The target is an N-acetyltransferase family protein from Actinomycetota.

Target sequence: MNREASDADLPAIVEIFNQLLATTTIEWTDEAHTVDGRRQWLHEHRERGDPVLVATDDAAQVVGVAAYGDFRDAKKWPGYRFTVEHSIHVRQDCWGRGVGRSLLEALVAQARLAGKHVMVGAIDEDNVGSIEFHRRLGFVEVARMPEIGFKHDRWLGLVLVQRTL

Starting nanobody binder, numbered sequentially along the chain: QVQLQESGGGLVQAGGSLRLSCAASGTISSILEYGWYRQAPGKEREFVATISRSGRTNYADSVKGRFTISRDNAKNTVYLQMNSLKPEDTAVYYCAVAALLSEDDDGVELYWGQGTQVTVSS

In silico complex, binder last:
Amino acid sequence: MNREASDADLPAIVEIFNQLLATTTIEWTDEAHTVDGRRQWLHEHRERGDPVLVATDDAAQVVGVAAYGDFRDAKKWPGYRFTVEHSIHVRQDCWGRGVGRSLLEALVAQARLAGKHVMVGAIDEDNVGSIEFHRRLGFVEVARMPEIGFKHDRWLGLVLVQRTL
Amino acid sequence: QVQLQESGGGLVQAGGSLRLSCAASGTISSILEYGWYRQAPGKEREFVATISRSGRTNYADSVKGRFTISRDNAKNTVYLQMNSLKPEDTAVYYCAVAALLSEDDDGVELYWGQGTQVTVSS
């Protein structure tokens, strides 16, 4: 079930973020997230009018987190104000159950209602599954940048995908 | 299925106020977001405002400070208070929702109302 995140969800959100931080290349940093840091992140989204969603299982446990925000700082560069970038984090033992698809479709619906024109995704080029997942959901690859990041003692390439809303 | 019915449109003089409402009915598990859009003759439909279930809002630049969106989740109803109306606000106003229809189905669907006419005379 998808719903908006609340402060009560923060411990579960942090746990999901740190699980994926340790085991994947979804985030290109080594610094663990904290409840206080994710509280600030959640409140900043709310103040900008940008959504943060959680997915819950049958036991009401949080299994996924999704959000979008400005692709580029629209206060500095107002021409970007209709372009958003999403992020989706799904607990690893819940992969393959449609959680990510459901969350991304909900973000797309909210972006459309908010008058956004384009949604961008940024994906590790080695994550072929995620690239294909986005293509099936109407995103088109628009850039590929080799060796632009570094994590787990190796160079990482970035694929940018976008969907017109 | 979800059905949307707008009300509260009409004719008003410049500087006046109107309050639009839109009730959603049908089989709904929850509404994630409510929205208002408008379409003037010969123009494309444009975004006006949104409000989420939790009260998070967005406004088009052209209406900030003059329009206020609000909702009543218990009634599945969204409102648009329109103050300091200008002739350029003349349009058909549409409500929209992003809704979840069932707890077992995570699919989000967009539904649109039929529209209500707002006319602002100079």

Every structure and effect described here is a computed prediction, and none has been tested experimentally.

## Variant 1: E33R

If E33R were made in CDR1, binding would probably be weaker than in the parent, the best design so far. Like Glu33, Arg33 hydrogen-bonds to target Gln110 and packs against Leu113, but it also reaches Gly49 and Ala114. The pose shifts, and binder residues 52 and 54 each lose a hydrogen bond to target Glu4, which may outweigh the gains. Glu33 stays.

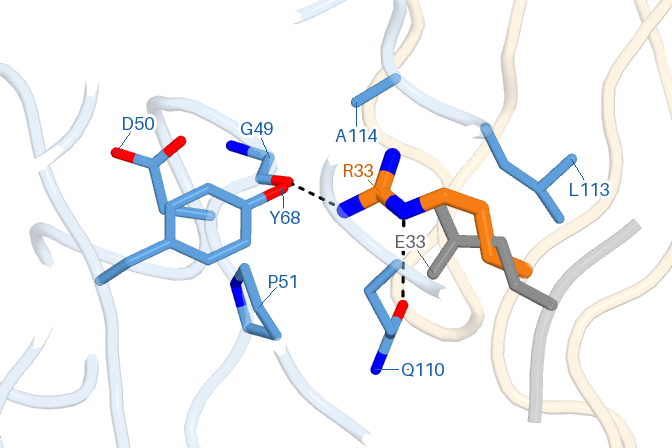
E33R near target Gly49, Gln110 and Leu113, with the old side chain gray, the new one orange and target residues blue. The close-ups each come from a single predicted structure, whose polar contacts are dashed; the text goes by what most predictions agree on, which may be fewer bonds.

## Variant 2: S54L

S54L, in CDR2, is predicted to make the binder stick more tightly. Ser54 makes two hydrogen bonds to target Glu4. Leu54 keeps the one from its backbone and replaces the other with packing, while binder Leu32 and Arg56 gain contacts with target Arg3 and Arg46. Covering Glu4 may be worth more than an exposed hydrogen bond, for which water competes. This variant becomes the parent.

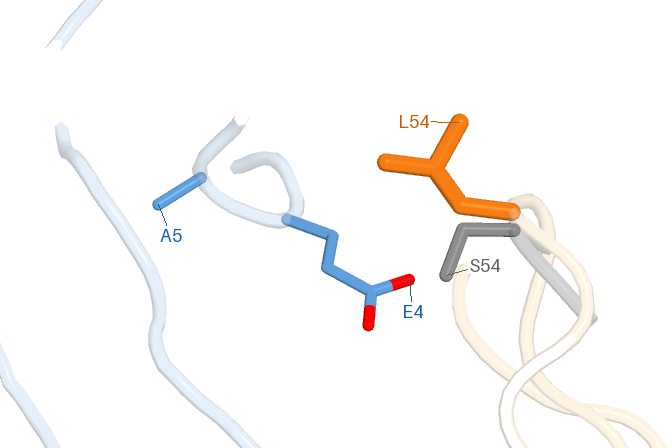
S54L beside target Glu4 and Ala5.

## Variant 3: R56Y

Set against the parent, the CDR2 swap R56Y has far inferior predicted binding. Arg56 forms a salt bridge with target Glu4, hydrogen-bonds to the Gly49 backbone and lies along Arg46, Asp50 and Pro51. Tyr56 engages only Arg46, and binder Asn58 also loses hold of Gly49. A neutral ring seems a poor substitute for arginine's charge and flexible reach, so Arg56 stays.

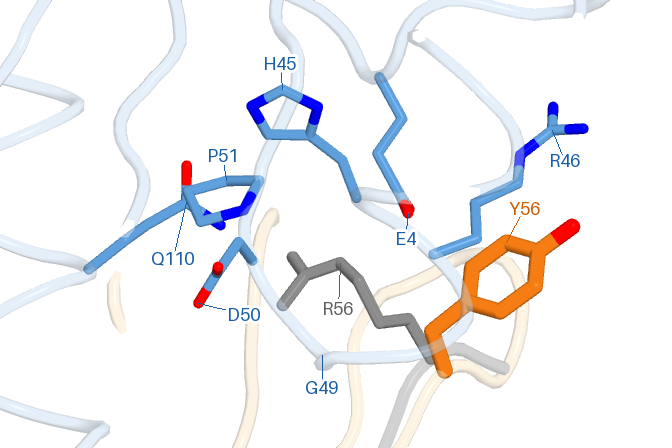
R56Y among target Glu4, Arg46, Gly49, Asp50 and Pro51.

## Variant 4: V108T

With V108T in CDR3, binding would probably improve. In the parent, Val108 packs against Ala106 on a target helix, whereas the similarly shaped Thr108 touches both Ala106 and Ala109. Binder Tyr37 gains a hydrogen bond to the target's Gly115 backbone, though Leu54 loses its bond to Glu4. The new hydroxyl has no evident partner, so any benefit may come from better seating. Thr108 is carried forward.

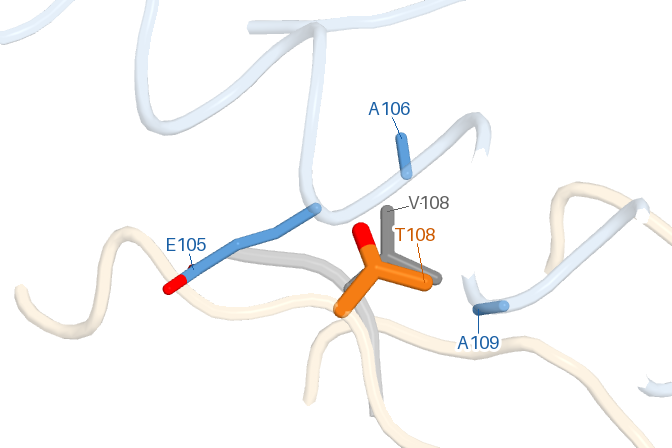
V108T beside target Glu105, Ala106 and Ala109.

## Variant 5: D106S

The CDR3 swap D106S is expected to loosen the binder's grip. Asp106 only grazes target Arg101 and Glu105. Ser106 makes a backbone hydrogen bond to target Ser102, and binder Leu54 regains its bond to Glu4, so the contacts do not explain the decline. Aspartate may offer attraction to Arg101 or help shape the loop, and it is kept.

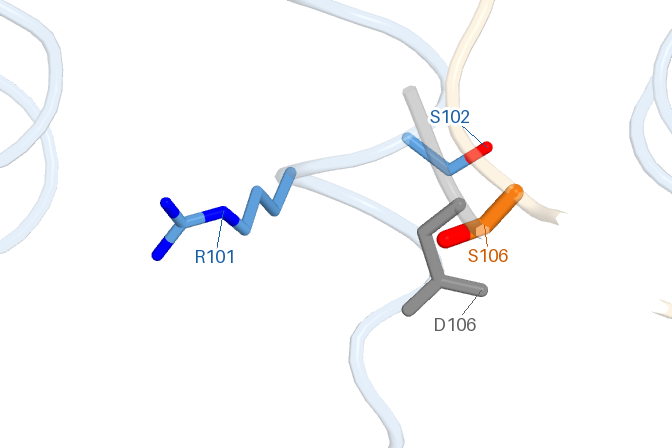
D106S near target Arg101 and Ser102.

## Variant 6: L32Q, G55W and T108I

Compared with the parent, the combination of L32Q, G55W and T108I is predicted to bind far more weakly. In the parent, Leu32 rests on target Arg3, Thr108 rests on the two helix alanines, and Gly55 has no lasting contact. The variant finds no reliable pose. Tryptophan could strain a loop built around glycine, but no single swap can be blamed, and all are dropped.

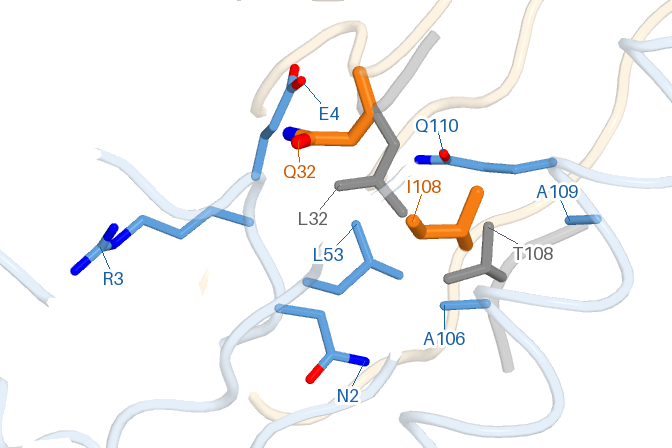
L32Q and T108I with target Arg3, Leu53, Ala106 and Ala109.

## Variant 7: S52V, R56L and A98L

If S52V, R56L and A98L were made together, binding would probably be severely compromised. The CDR2 swaps remove the hydroxyl and the charge that engage target Glu4, while Leu98 enlarges a CDR3 residue that just brushes Ala109 and Leu113. No dependable pose emerges. Losing two polar partners of Glu4 is a plausible cause, though it is not isolated. The parent stands.

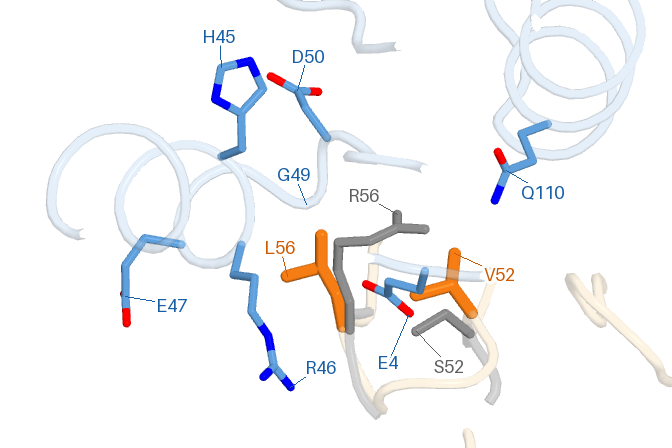
R56L and S52V near target Glu4, Arg46 and Gly49, with the variant laid onto the parent's pose.

## Variant 8: D106Y

Put simply, D106Y makes the binder stick far less tightly in the model. A large ring replaces the aspartate that skims target Arg101 and Glu105, and the complex can no longer be placed with confidence. Both serine and tyrosine remove the charge, and tyrosine's bulk may add a further cost. Asp106 remains.

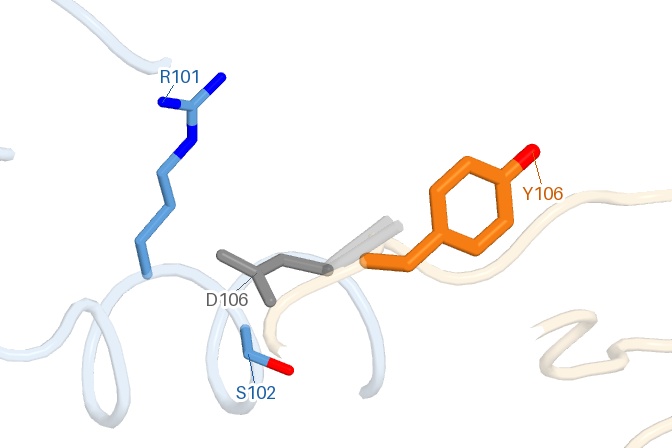
D106Y beside target Arg101 and Ser102.

## Variant 9: R53E

Measured against the parent by prediction, the CDR2 swap R53E gives superior binding. Old and new side chains alike make only glancing contact with target Glu4, but neighbouring Leu54 recovers its backbone hydrogen bond to that residue. Charge pairing would favor arginine here, so the effect may be indirect, through the way the loop sits. Glu53 joins the parent.

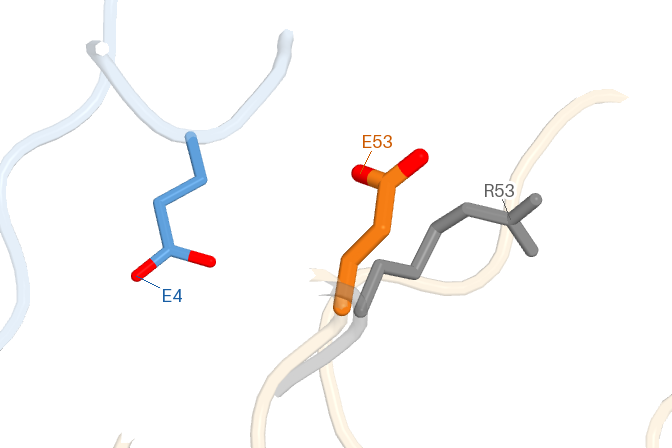
R53E next to target Glu4.

## Variant 10: R56Y

If R56Y were made in this newer parent, binding would probably be much weaker. Tyr56 again contacts only target Arg46, giving up the Glu4 salt bridge and the Gly49 to Pro51 stretch, and binder Asn58 loses its bond to Gly49. New contacts from binder Glu53 and Leu54 to target Glu4 and Ser6 apparently cannot compensate. Arg56 is retained.

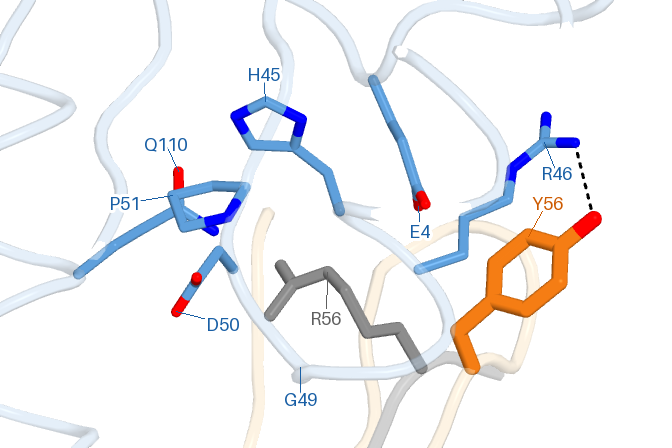
R56Y with target Glu4, Arg46 and Gly49 to Pro51.

## Variant 11: L54S, N58L and T108I

Together, L54S, N58L and T108I are expected to loosen binding greatly. Ser54 trades packing on target Glu4 for a hydrogen bond, reversing an earlier gain. Leu58 cannot make asparagine's side-chain hydrogen bonds, and it leaves target Gly49 for Ala114. Ile108 touches the same alanines as threonine, while binder Tyr37 loses its bond to Gly115. The cost cannot be divided among the swaps, and none is kept.

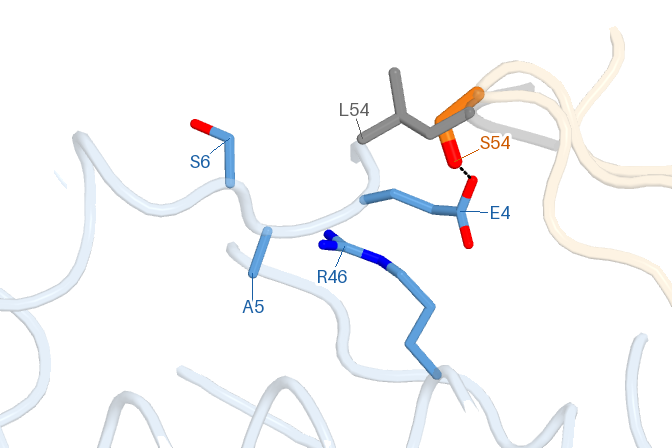
L54S near target Glu4, Ala5 and Ser6.

## Variant 12: E33R

Set against the current parent, E33R shows far inferior predicted binding. Glu33 hydrogen-bonds to target Gln110 and packs against Leu113, whereas the Arg33 variant has no trustworthy pose. With these neighbours, the longer, oppositely charged side chain may disturb how the binder docks. Glu33 is left in place.

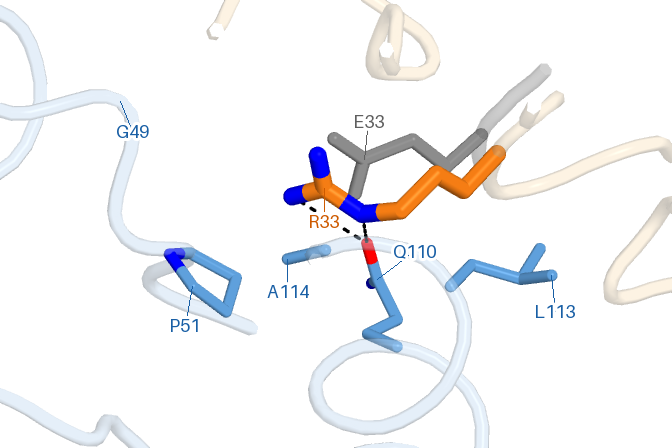
E33R near target Gln110, Leu113 and Ala114.

## Variant 13: T50E, L54I and D106T

With T50E, L54I and D106T, binding would probably be badly compromised. Thr50 in CDR2 packs against target Leu113 and Ala114, a nonpolar patch likely to suit glutamate poorly. Ile54 changes the branching of the residue covering Glu4, and Thr106 removes the charge near Arg101. No convincing pose is available to separate these effects, and the parent is unchanged.

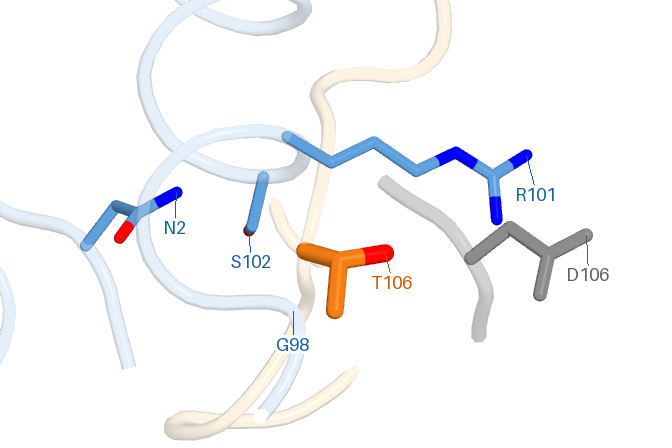
D106T near target Arg101 and Ser102, with the variant laid onto the parent's pose.

## Variant 14: E33D

E33D is predicted to make the binder stick much less tightly. Asp33, one carbon shorter, still hydrogen-bonds to target Gln110 but no longer reaches Leu113. Binder Leu32 also loses its packing against target Arg3 and Gln110. Since the charge is unchanged, reach appears to matter here. The swap is discarded.

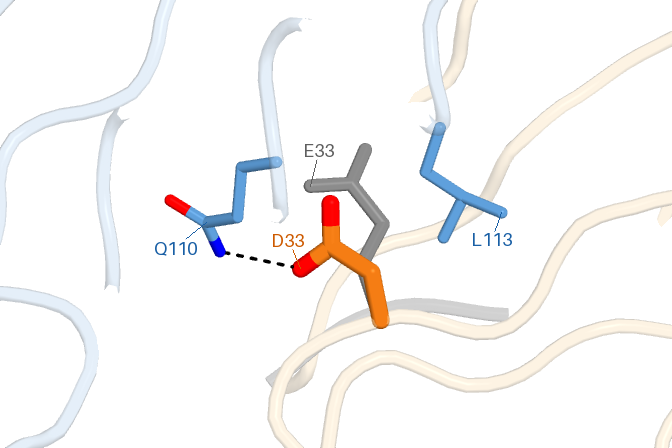
E33D beside target Gln110 and Leu113.

## Variant 15: L110R

Compared with the parent, the CDR3 swap L110R has far weaker computed binding. Leu110 nestles against target Ala109, Arg112 and Leu113, while the arginine variant yields no reliable pose. A positive charge on this largely nonpolar surface, close to Arg112, is likely to be costly. Leu110 stays.

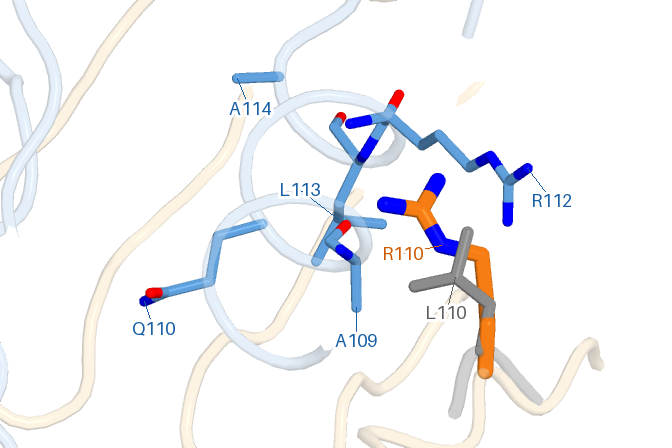
L110R near target Ala109, Arg112 and Leu113, with the variant laid onto the parent's pose.

## Variant 16: T50P, R56K and A98P

If T50P, R56K and A98P were combined, binding would probably fall sharply. Prolines replace residues that pack on the target helix, Thr50 at Leu113 and Ala114, and Ala98 at Ala109. They could distort the binder's backbone, while Lys56 keeps arginine's charge but has fewer ways to hydrogen-bond. The pose is too uncertain to tell which matters, and all three are dropped.

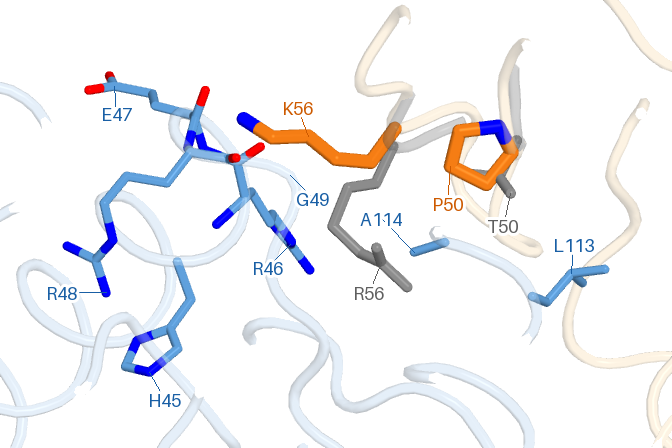
R56K and T50P near target Arg46, Gly49, Leu113 and Ala114, with the variant laid onto the parent's pose.

## Variant 17: E33R, A98V and L100I

Put simply, E33R with the CDR3 swaps A98V and L100I makes the binder stick more tightly in the model. Arg33 keeps glutamate's contacts with target Gln110 and Leu113. Val98 extends alanine's packing from Ala109 to Gln110 and Leu113, and Ile100 touches target Asn2, where leucine had no stable partner. Binder Glu53 and Leu54 gain contacts, while Leu32, Tyr37 and Phe47 each lose one.

E33R alone fared poorly twice, so the CDR3 swaps may accommodate it or outweigh its cost, but neither is isolated. All three are kept.

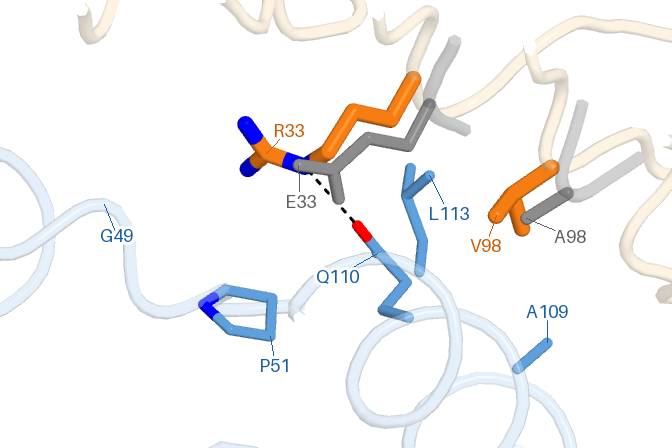
E33R and A98V beside target Ala109, Gln110 and Leu113.

## What the target wants

The best design carries E33R, R53E, S54L, A98V, L100I and V108T. It has a confidently modelled interface and is predicted to bind far better than the starting nanobody.

Final sequence: QVQLQESGGGLVQAGGSLRLSCAASGTISSILRYGWYRQAPGKEREFVATISELGRTNYADSVKGRFTISRDNAKNTVYLQMNSLKPEDTAVYYCAVVAILSEDDDGTELYWGQGTQVTVSS

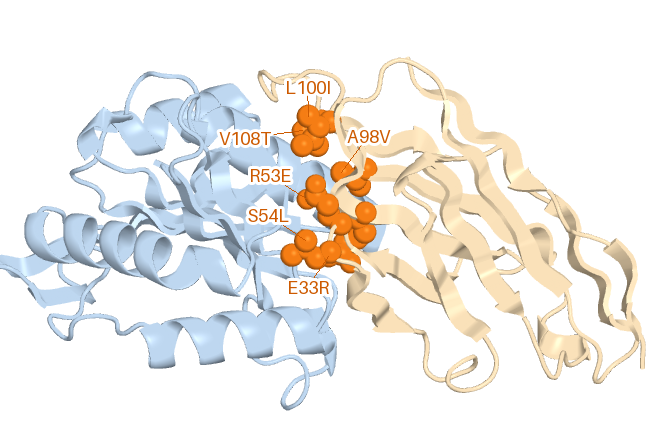
The whole final complex, with the target pale blue, the binder pale orange and side chains that differ from the start as orange spheres.

On the target helix from Ala106 to Leu113, the predictions favor close, mostly nonpolar packing. Binder Tyr37, Val98, Leu110 and Trp112 surround Leu113, and compact Thr108 sits on Ala106. Position 33 appears to need enough length to reach both Gln110 and Leu113, with arginine favored only alongside Val98 and Ile100.

Around target Glu4, they favor hydrogen bonds from binder Ser52 and the CDR2 backbone, glutamate at 53 despite the like charge, and leucine at 54 for cover. Binder Leu32, Ile100 and Asp105 hold the target's first three residues. Arginine is preferred at 56, although in the final model it rests on target Arg46 without its earlier salt bridge.

The predictions argue against tyrosine at 56, aspartate at 33, arginine at 110, and serine or tyrosine in place of Asp106, even though that aspartate makes little direct contact.